Target, an ArnR1-like winged helix-turn-helix domain-containing protein from an unclassified Thermoproteus (possibly a single domain of it): MYVVARILEALLEGERAAWRLAARARVNPRRLSQYLAVMEERGLVARDGEYYVATEKGADLYHQIREIIEQLTDADLQDAVRRRGKRK

Starting nanobody (VHH): DVQLVESGGGLVQPGGSLRLSCAASGFTSSISAMGWFRQAPGKEREFIGAIFWRSGRAYYAISERGRFTISRDNSKNTLYLQMNSLRPEDTAVYYCAALDYYKFIIDDTSTYQYWGQGTLVTVSS

The predicted pose of the binder on its target:
Amino acid sequence: MYVVARILEALLEGERAAWRLAARARVNPRRLSQYLAVMEERGLVARDGEYYVATEKGADLYHQIREIIEQLTDADLQDAVRRRGKRK
Amino acid sequence: DVQLVESGGGLVQPGGSLRLSCAASGFTSSISAMGWFRQAPGKEREFIGAIFWRSGRAYYAISERGRFTISRDNSKNTLYLQMNSLRPEDTAVYYCAALDYYKFIIDDTSTYQYWGQGTLVTVSS
């Protein structure tokens, strides 16, 4: 799953704090800041000081990405191999 | 219990200006944003813009052309919409709305939890 999609997913699930966003998106904080700046410029998120929220455009993009992933069953297998340290 | 009351609507000539107010009562520290929406006859409710309550930062719809300005008075729990250079196409019922705490999309009508009754703005020569 793309970093942008993970950021949008976290925001849609209620995460606001930058450090939790970085953890949920699986990127370091410096790279998160770079993604958020571009996403804000493109209208995918709106900035509230140190916090970010999704816009409708961002939510629509996330749902489109999710639909594509669901159509690609073999991509799920590759994600399972790489990500799942579900050690959670 | 949050209640919102809009005021300031009325009849105005094209090119004129109007300032709408939204007084909030029962306002809690959990309110994250307040926004303005409008609904013209036969159309869906349209997002105009919102203000993040604690920071005072405003976010406007992309279609907004710089004629509208959103502000707030924190001490009075009041949201404002300044509308300039009004056109007949701006004729609509204008709604104030508020967003609480979590899982929100700033410009999505469905995520706003509290709504006023609306105030009618008519722009006609």
């Amino acid at each position: 799953m793309y970093v942008v999609a993970r950021i949008l997913e976290a925001l849609l699930e209620g995460e606001r704090a930058a450090w939790r966003l970085a953890a949920r998106a699986r990127v370091n904080p410096r790279r998160l800041s770079q993604y958020l700046a571009v996403m804000e410029e493109r209208g995918l998120v709106a900035r509230d000081g140190e916090y970010y929220v999704a816009t409708e455009k961002g939510a629509d993009l996330y749902h489109q990405i999710r639909e594509i992933i669901e159509q690609l069953t073999d991509a799920d297998l590759q994600d399972a191999v790489r990500r799942r340290g579900k050690r959670k | 219990d949050v209640q919102l009351v809009e005021s300031g609507g009325g009849l105005v000539q094209p090119g004129g200006s109007l300032r709408l107010s939204c007084a909030a009562s029962g306002f809690t520290s959990s309110i994250s944003a307040m926004g303005w929406f409008r609904q013209a006859p036969g159309k869906e409710r349209e997002f105009i813009g919102a203000i993040f309550w604690r920071s005072g930062r405003a976010y406007y719809a992309i279609s907004e052309r710089g004629r509208f300005t959103i502000s707030r008075d924190n001490s009075k729990n009041t949201l404002y919409l300044q509308m300039n250079s009004l056109r007949p196409e701006d004729t609509a019922v204008y709604y104030c709305a508020a967003l609480d705490y979590y899982k929100f999309i700033i410009d999505d009508t469905s995520t706003y939890q509290y709504w006023g009754q609306g105030t009618l703005v008519t722009v006609s020569s």

The site centred on the target's strand residues A46, R47, D48, V53 and A54, extending to T55 in a loop and the helical L12, E13 and E56. The nanobody's CDR2 covered A46 to D48, while CDR3 ran along V53 to E56. Numbering is sequential along each chain, not by an antibody scheme. All structures and binding outcomes here came from computation, and none was measured.

The first variant, F52W in CDR2, was predicted to bind worse than the starting design. F52 had rested against the target's A46, D48 and V53, and with tryptophan no reliable pose emerged. The larger ring may have been a poor fit for that patch.

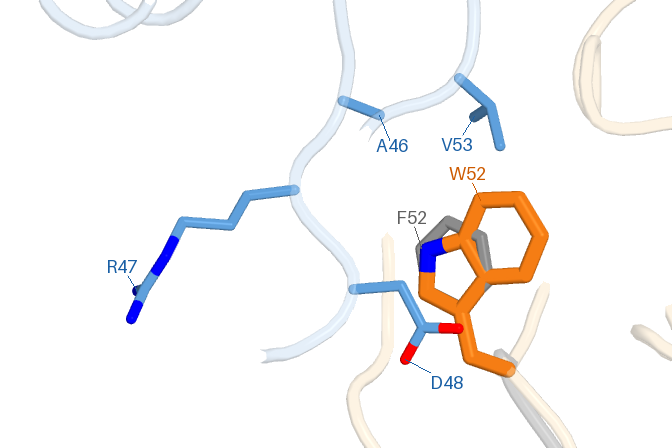
F52W laid onto the starting pose near target A46, D48 and V53, with the old side chain gray, the new one orange and target residues blue. Here and below, any dashes link polar atoms that lie close in one sampled model; some don't hold up in repeat predictions, and the text doesn't count them.

Pairing F52N with R57N also gave worse predicted binding than the start. Binder R57 had formed a salt bridge with target E40 and lain against the like-charged R47. The asparagines removed both an aromatic ring and a charge, and the complex could not be placed with confidence. Neither loss could be singled out.

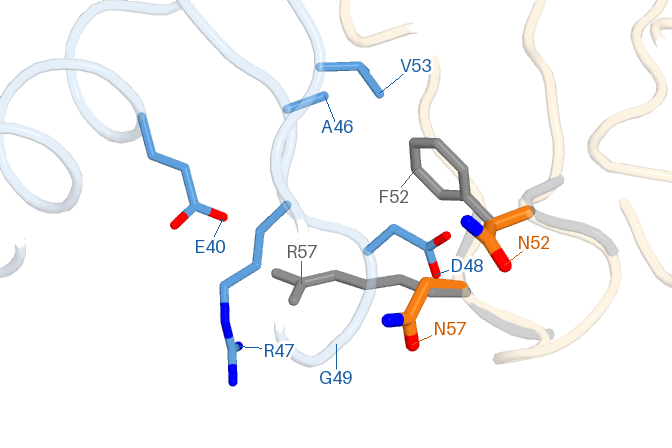
F52N and R57N on the starting pose, near target E40, R47, D48 and V53.

D108R, in CDR3, was predicted to bind far better. The aspartate had sat close to the target's E56, acid beside acid, whereas arginine packed against E56 and formed a salt bridge with it. The pose shifted too: binder S55 now leaned on target D48, R57 hydrogen-bonded to the backbone of R47, and Y102 met G14. Relief of charge repulsion probably contributed, though its share could not be separated from that of the new contacts. This variant became the current lead.

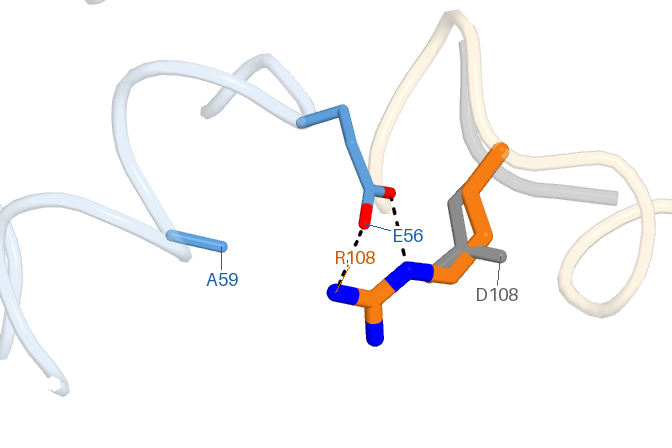
D108R beside target E56 and A59.

With F52I, the nanobody was predicted to bind far worse than the current lead. The phenyl ring had spanned target A46, R47, D48 and V53, and the isoleucine variant had no dependable pose. Isoleucine is hydrophobic but branched, which suggested that shape mattered on this strand surface.

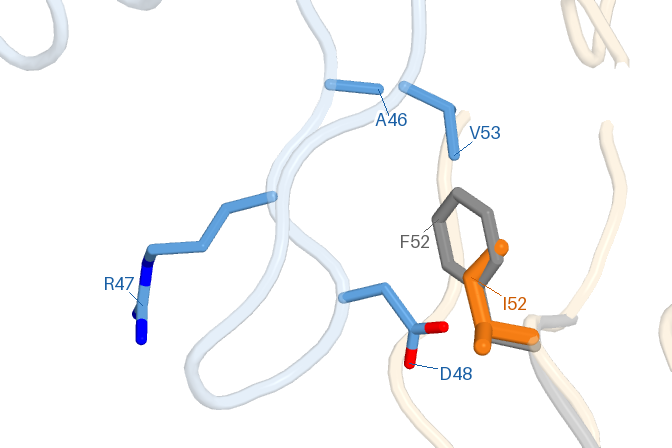
F52I overlaid on the lead's pose, with target A46, R47, D48 and V53.

The CDR3 pair I105W and R108F was predicted to bind far worse. I105 had nestled among target L12, A54, T55 and E56, while R108 had paired with E56. No convincing complex was obtained. Tryptophan may have crowded the space around L12, but the salt bridge was removed at the same time, leaving the cause open.

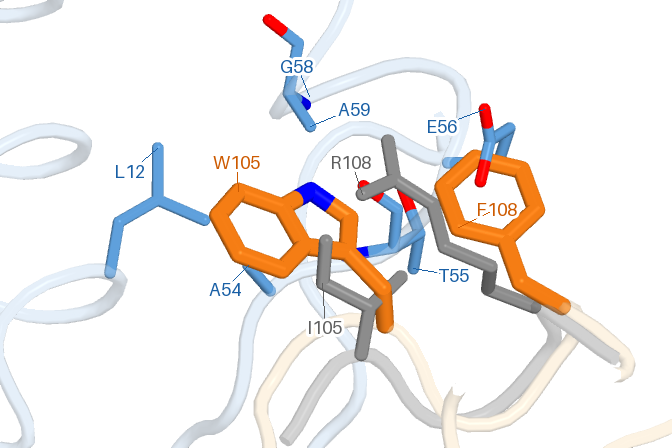
I105W and R108F on the lead's pose, near target L12, A54, T55 and E56.

Combining F52I with R108K made predicted binding far worse. The mutations replaced the ring over the target's strands and the arginine at target E56, and left the pose uncertain. Lysine kept the positive charge, and F52I alone had already caused a large drop, so little could be concluded about lysine.

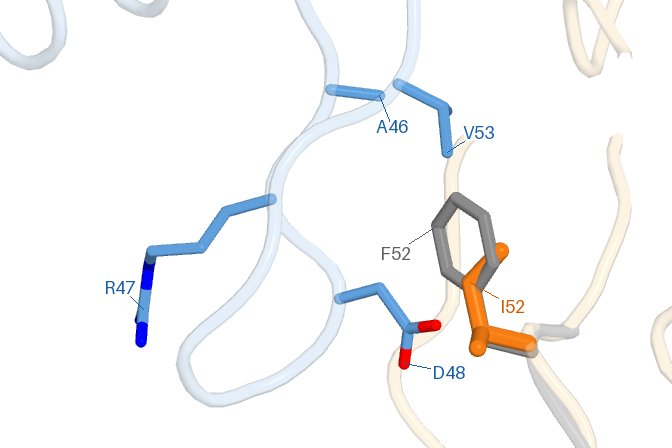
The F52I mutation of this pair, laid onto the lead's pose by target A46, R47, D48 and V53.

A variant carrying F52L and S55Y was predicted to bind far worse. Both original residues had touched target D48, the small S55 through a hydrogen bond as well as packing. Tyrosine holds its hydroxyl much farther from the backbone and might not have preserved that bond. With two mutations and no trustworthy pose, this remained a guess.

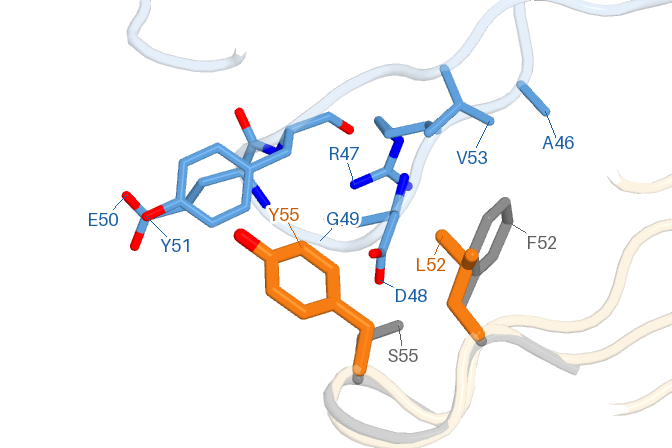
F52L and S55Y superimposed on the lead's pose, near target A46, D48, Y51 and V53.

For I106L, the prediction was far worse binding. I106 had packed against target V53 and shared a backbone-to-backbone hydrogen bond with A54. The variant was modelled in a different pose, where L106 lay against target H63 and bonded to it through its own backbone. Isoleucine branches next to the main chain and favors an extended conformation, so it may have supported the pairing with A54 better than its isomer.

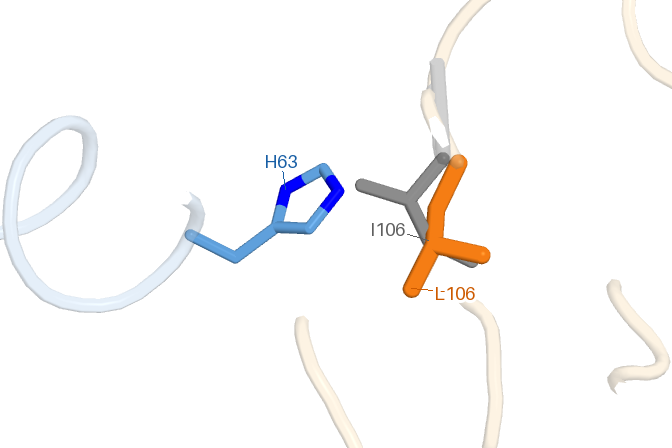
I106L beside target H63, with the earlier binder laid onto the new pose.

Two tyrosines, F52Y and R57Y, gave a variant predicted to bind far worse. The first added a hydroxyl to the ring covering the target's strands. The second replaced an arginine that had bridged to target E40 and hydrogen-bonded to the backbone of R47. Either could have been costly, and there was no reliable structure to distinguish them.

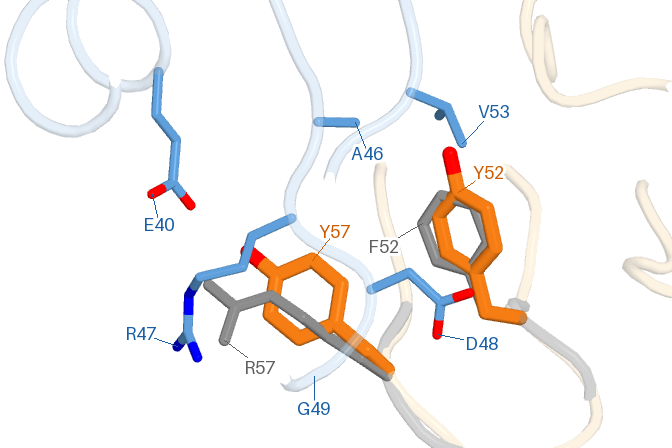
F52Y and R57Y on the lead's pose, near target E40, R47, D48 and V53.

Y102T was predicted to bind better. Y102 had touched target G14 and made a backbone hydrogen bond to R16, yet T102 held no lasting contact. Its CDR3 neighbors took over: the Y101 backbone bonded to R16, and F104 left target V53 for G14 while gaining a main-chain hydrogen bond with A54. Packing of binder S55 against D48 and of K103 against E13 was lost. The smaller residue may have let the loop settle more favorably. Y102T joined D108R in the current lead.

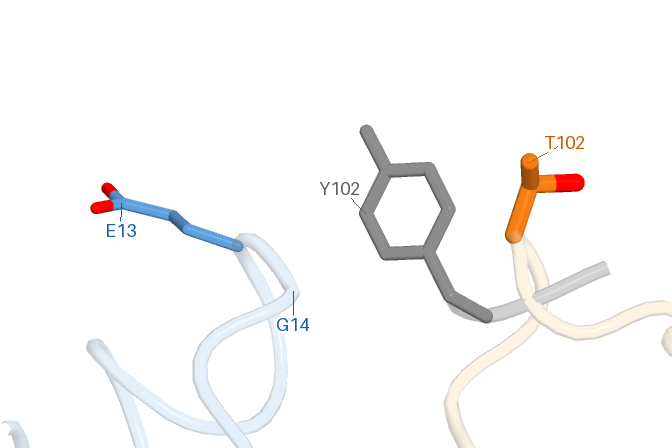
Y102T near target E13 and G14.

Together, I105G and R108D led to far worse predicted binding. Glycine removed the side chain that had contacted target L12, A54 and T55, and aspartate replaced the salt-bridge partner of E56 with a like charge. The pose was unresolved. Both mutations were plausibly harmful, in unknown proportion.

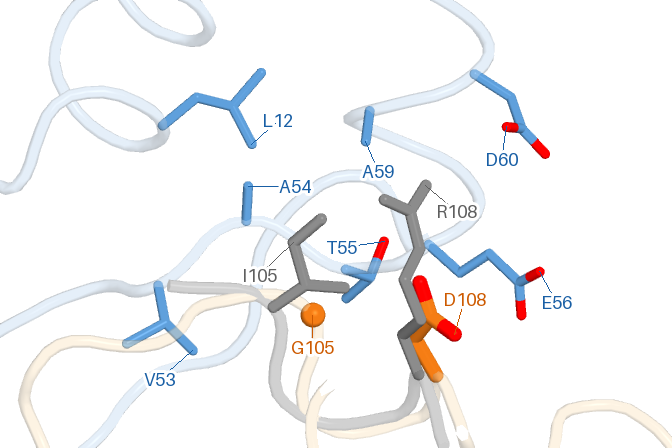
I105G and R108D with target L12, A54, T55 and E56.

F52L on its own was predicted to bind worse. Where phenylalanine had covered target A46, D48 and V53, leucine reached only D48. Binder S55 gained contacts with D48 and T102 replaced Y101 in bonding to target R16, but F104 lost its hold on G14 and A54. The reduced coverage again pointed to a preference for the flat phenyl ring.

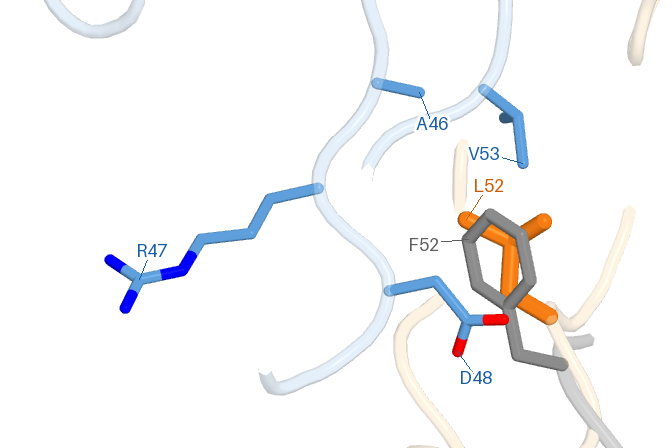
F52L against target A46, R47, D48 and V53.

The variant with L99V and R108G was predicted to bind better. Neither leucine nor valine at binder position 99 made steady contact with the target, and G108 only grazed E56, giving up the salt bridge. T102 now packed against target G14 and hydrogen-bonded to its backbone and to R16. Meanwhile, binder R57 lost its salt bridge to E40 and its packing against R47, and Y59 came away from T55.

These exchanges did not clearly explain the gain. Valine, glycine or both may have altered the shape of CDR3. The bridge to E56 was evidently dispensable in this setting, suggesting that part of the earlier benefit of D108R came from removing the acid. Both mutations were carried into the current lead, alongside Y102T.

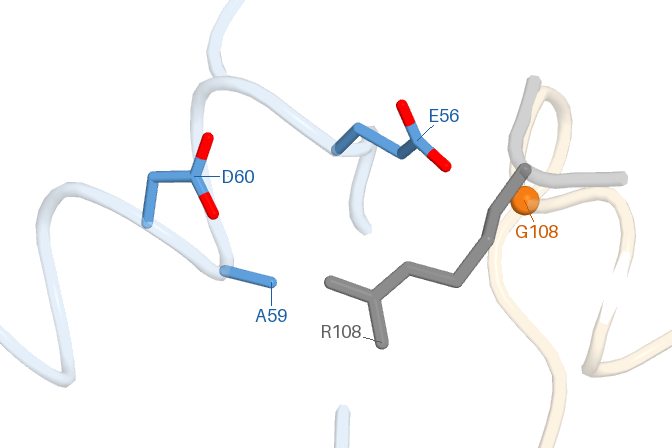
The R108G mutation near target E56, A59 and D60.

S55T with R57Y was predicted to bind far worse. In the current lead both positions engaged target D48, serine by a hydrogen bond and arginine by packing. The variant could not be positioned reliably. Added bulk or the loss of a positive charge near D48 might have been responsible, but neither mutation was tried alone.

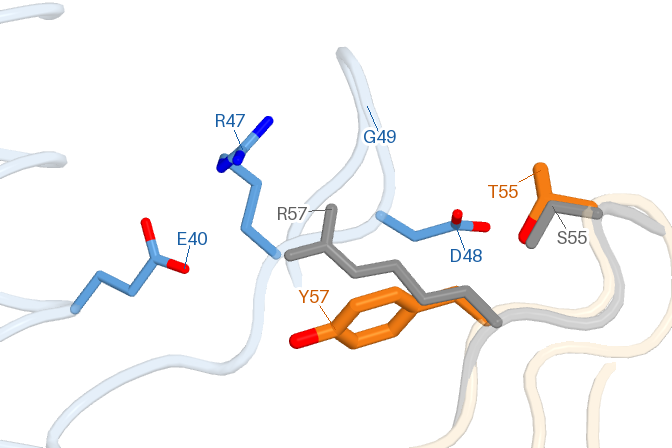
S55T and R57Y overlaid on the lead's pose, near target E40, R47, D48 and G49.

R54S left predicted binding about the same. The arginine had lain against target Y51, and serine made no persistent contact, so that packing appeared to contribute little. The current lead kept R54.

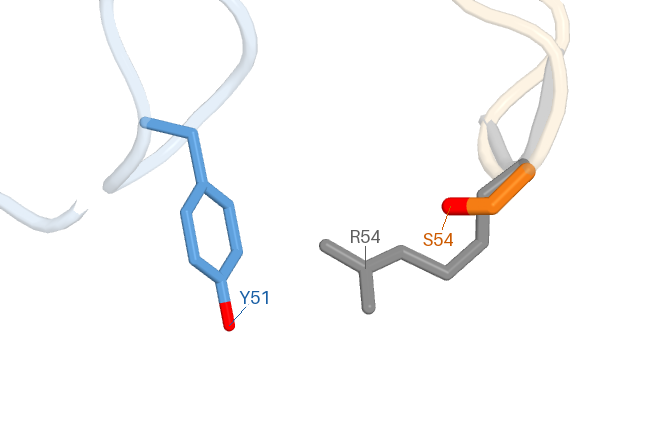
R54S beside target Y51.

With I106W, the design was predicted to bind far worse. Tryptophan kept the isoleucine's packing against target V53 and T55 and its backbone bond with A54, and also reached A46. Elsewhere, binder F52 gained contact with R47 and Y59 with E40, while F104 lost a backbone hydrogen bond to target R16. The contacts did not account for so large a drop, although strain from fitting the bulky ring was one possibility.

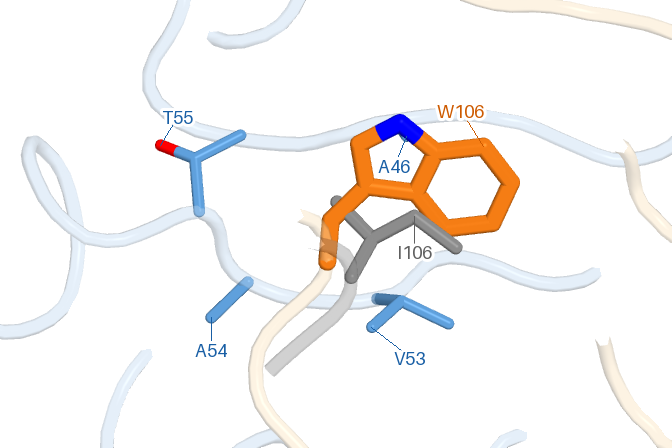
I106W among target A46, V53, A54 and T55.

The best design overall carried L99V, Y102T and D108G relative to the start, and was predicted to bind far better than the starting nanobody, with a confidently modelled interface.

Its sequence: DVQLVESGGGLVQPGGSLRLSCAASGFTSSISAMGWFRQAPGKEREFIGAIFWRSGRAYYAISERGRFTISRDNSKNTLYLQMNSLRPEDTAVYYCAAVDYTKFIIDGTSTYQYWGQGTLVTVSS

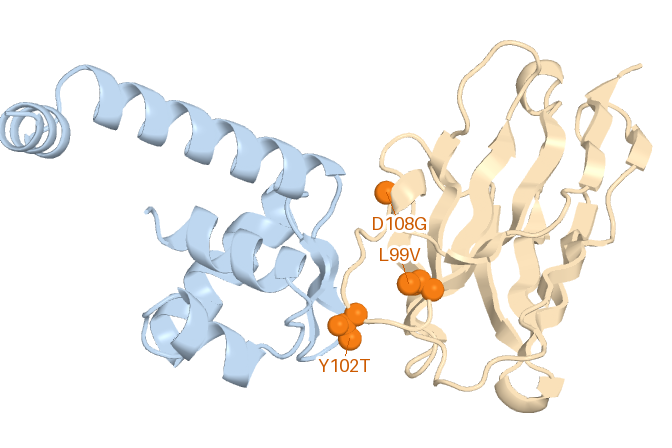
The whole final complex, with the target pale blue, the binder pale orange and side chains that differ from the start as orange spheres.

In CDR2, the predictions favored phenylalanine at position 52, lying over the target's D48 and V53. Tryptophan, isoleucine and leucine each lowered predicted binding on their own. They also favored keeping a small hydrogen-bonding serine at 55 and arginine at 57 beside D48, though these were changed only in double mutants. Position 54 tolerated shortening to serine.

In CDR3, the predictions favored isoleucine at 106, packed against target V53 and T55 with its backbone paired to A54. Beside it, binder I105 supplied hydrophobic contact with L12, with support only from paired mutations, and the unvaried F104 and D107 hydrogen-bonded to target R16 and the E56 backbone, respectively. Threonine was preferred to tyrosine at 102, near target G14 and R16. Position 108 did well with arginine, and better with glycine when V99 accompanied it. The changes to avoid, by these predictions, were an acid at 108 facing the target's E56, leucine or tryptophan at 106, and loss of the phenyl ring at 52.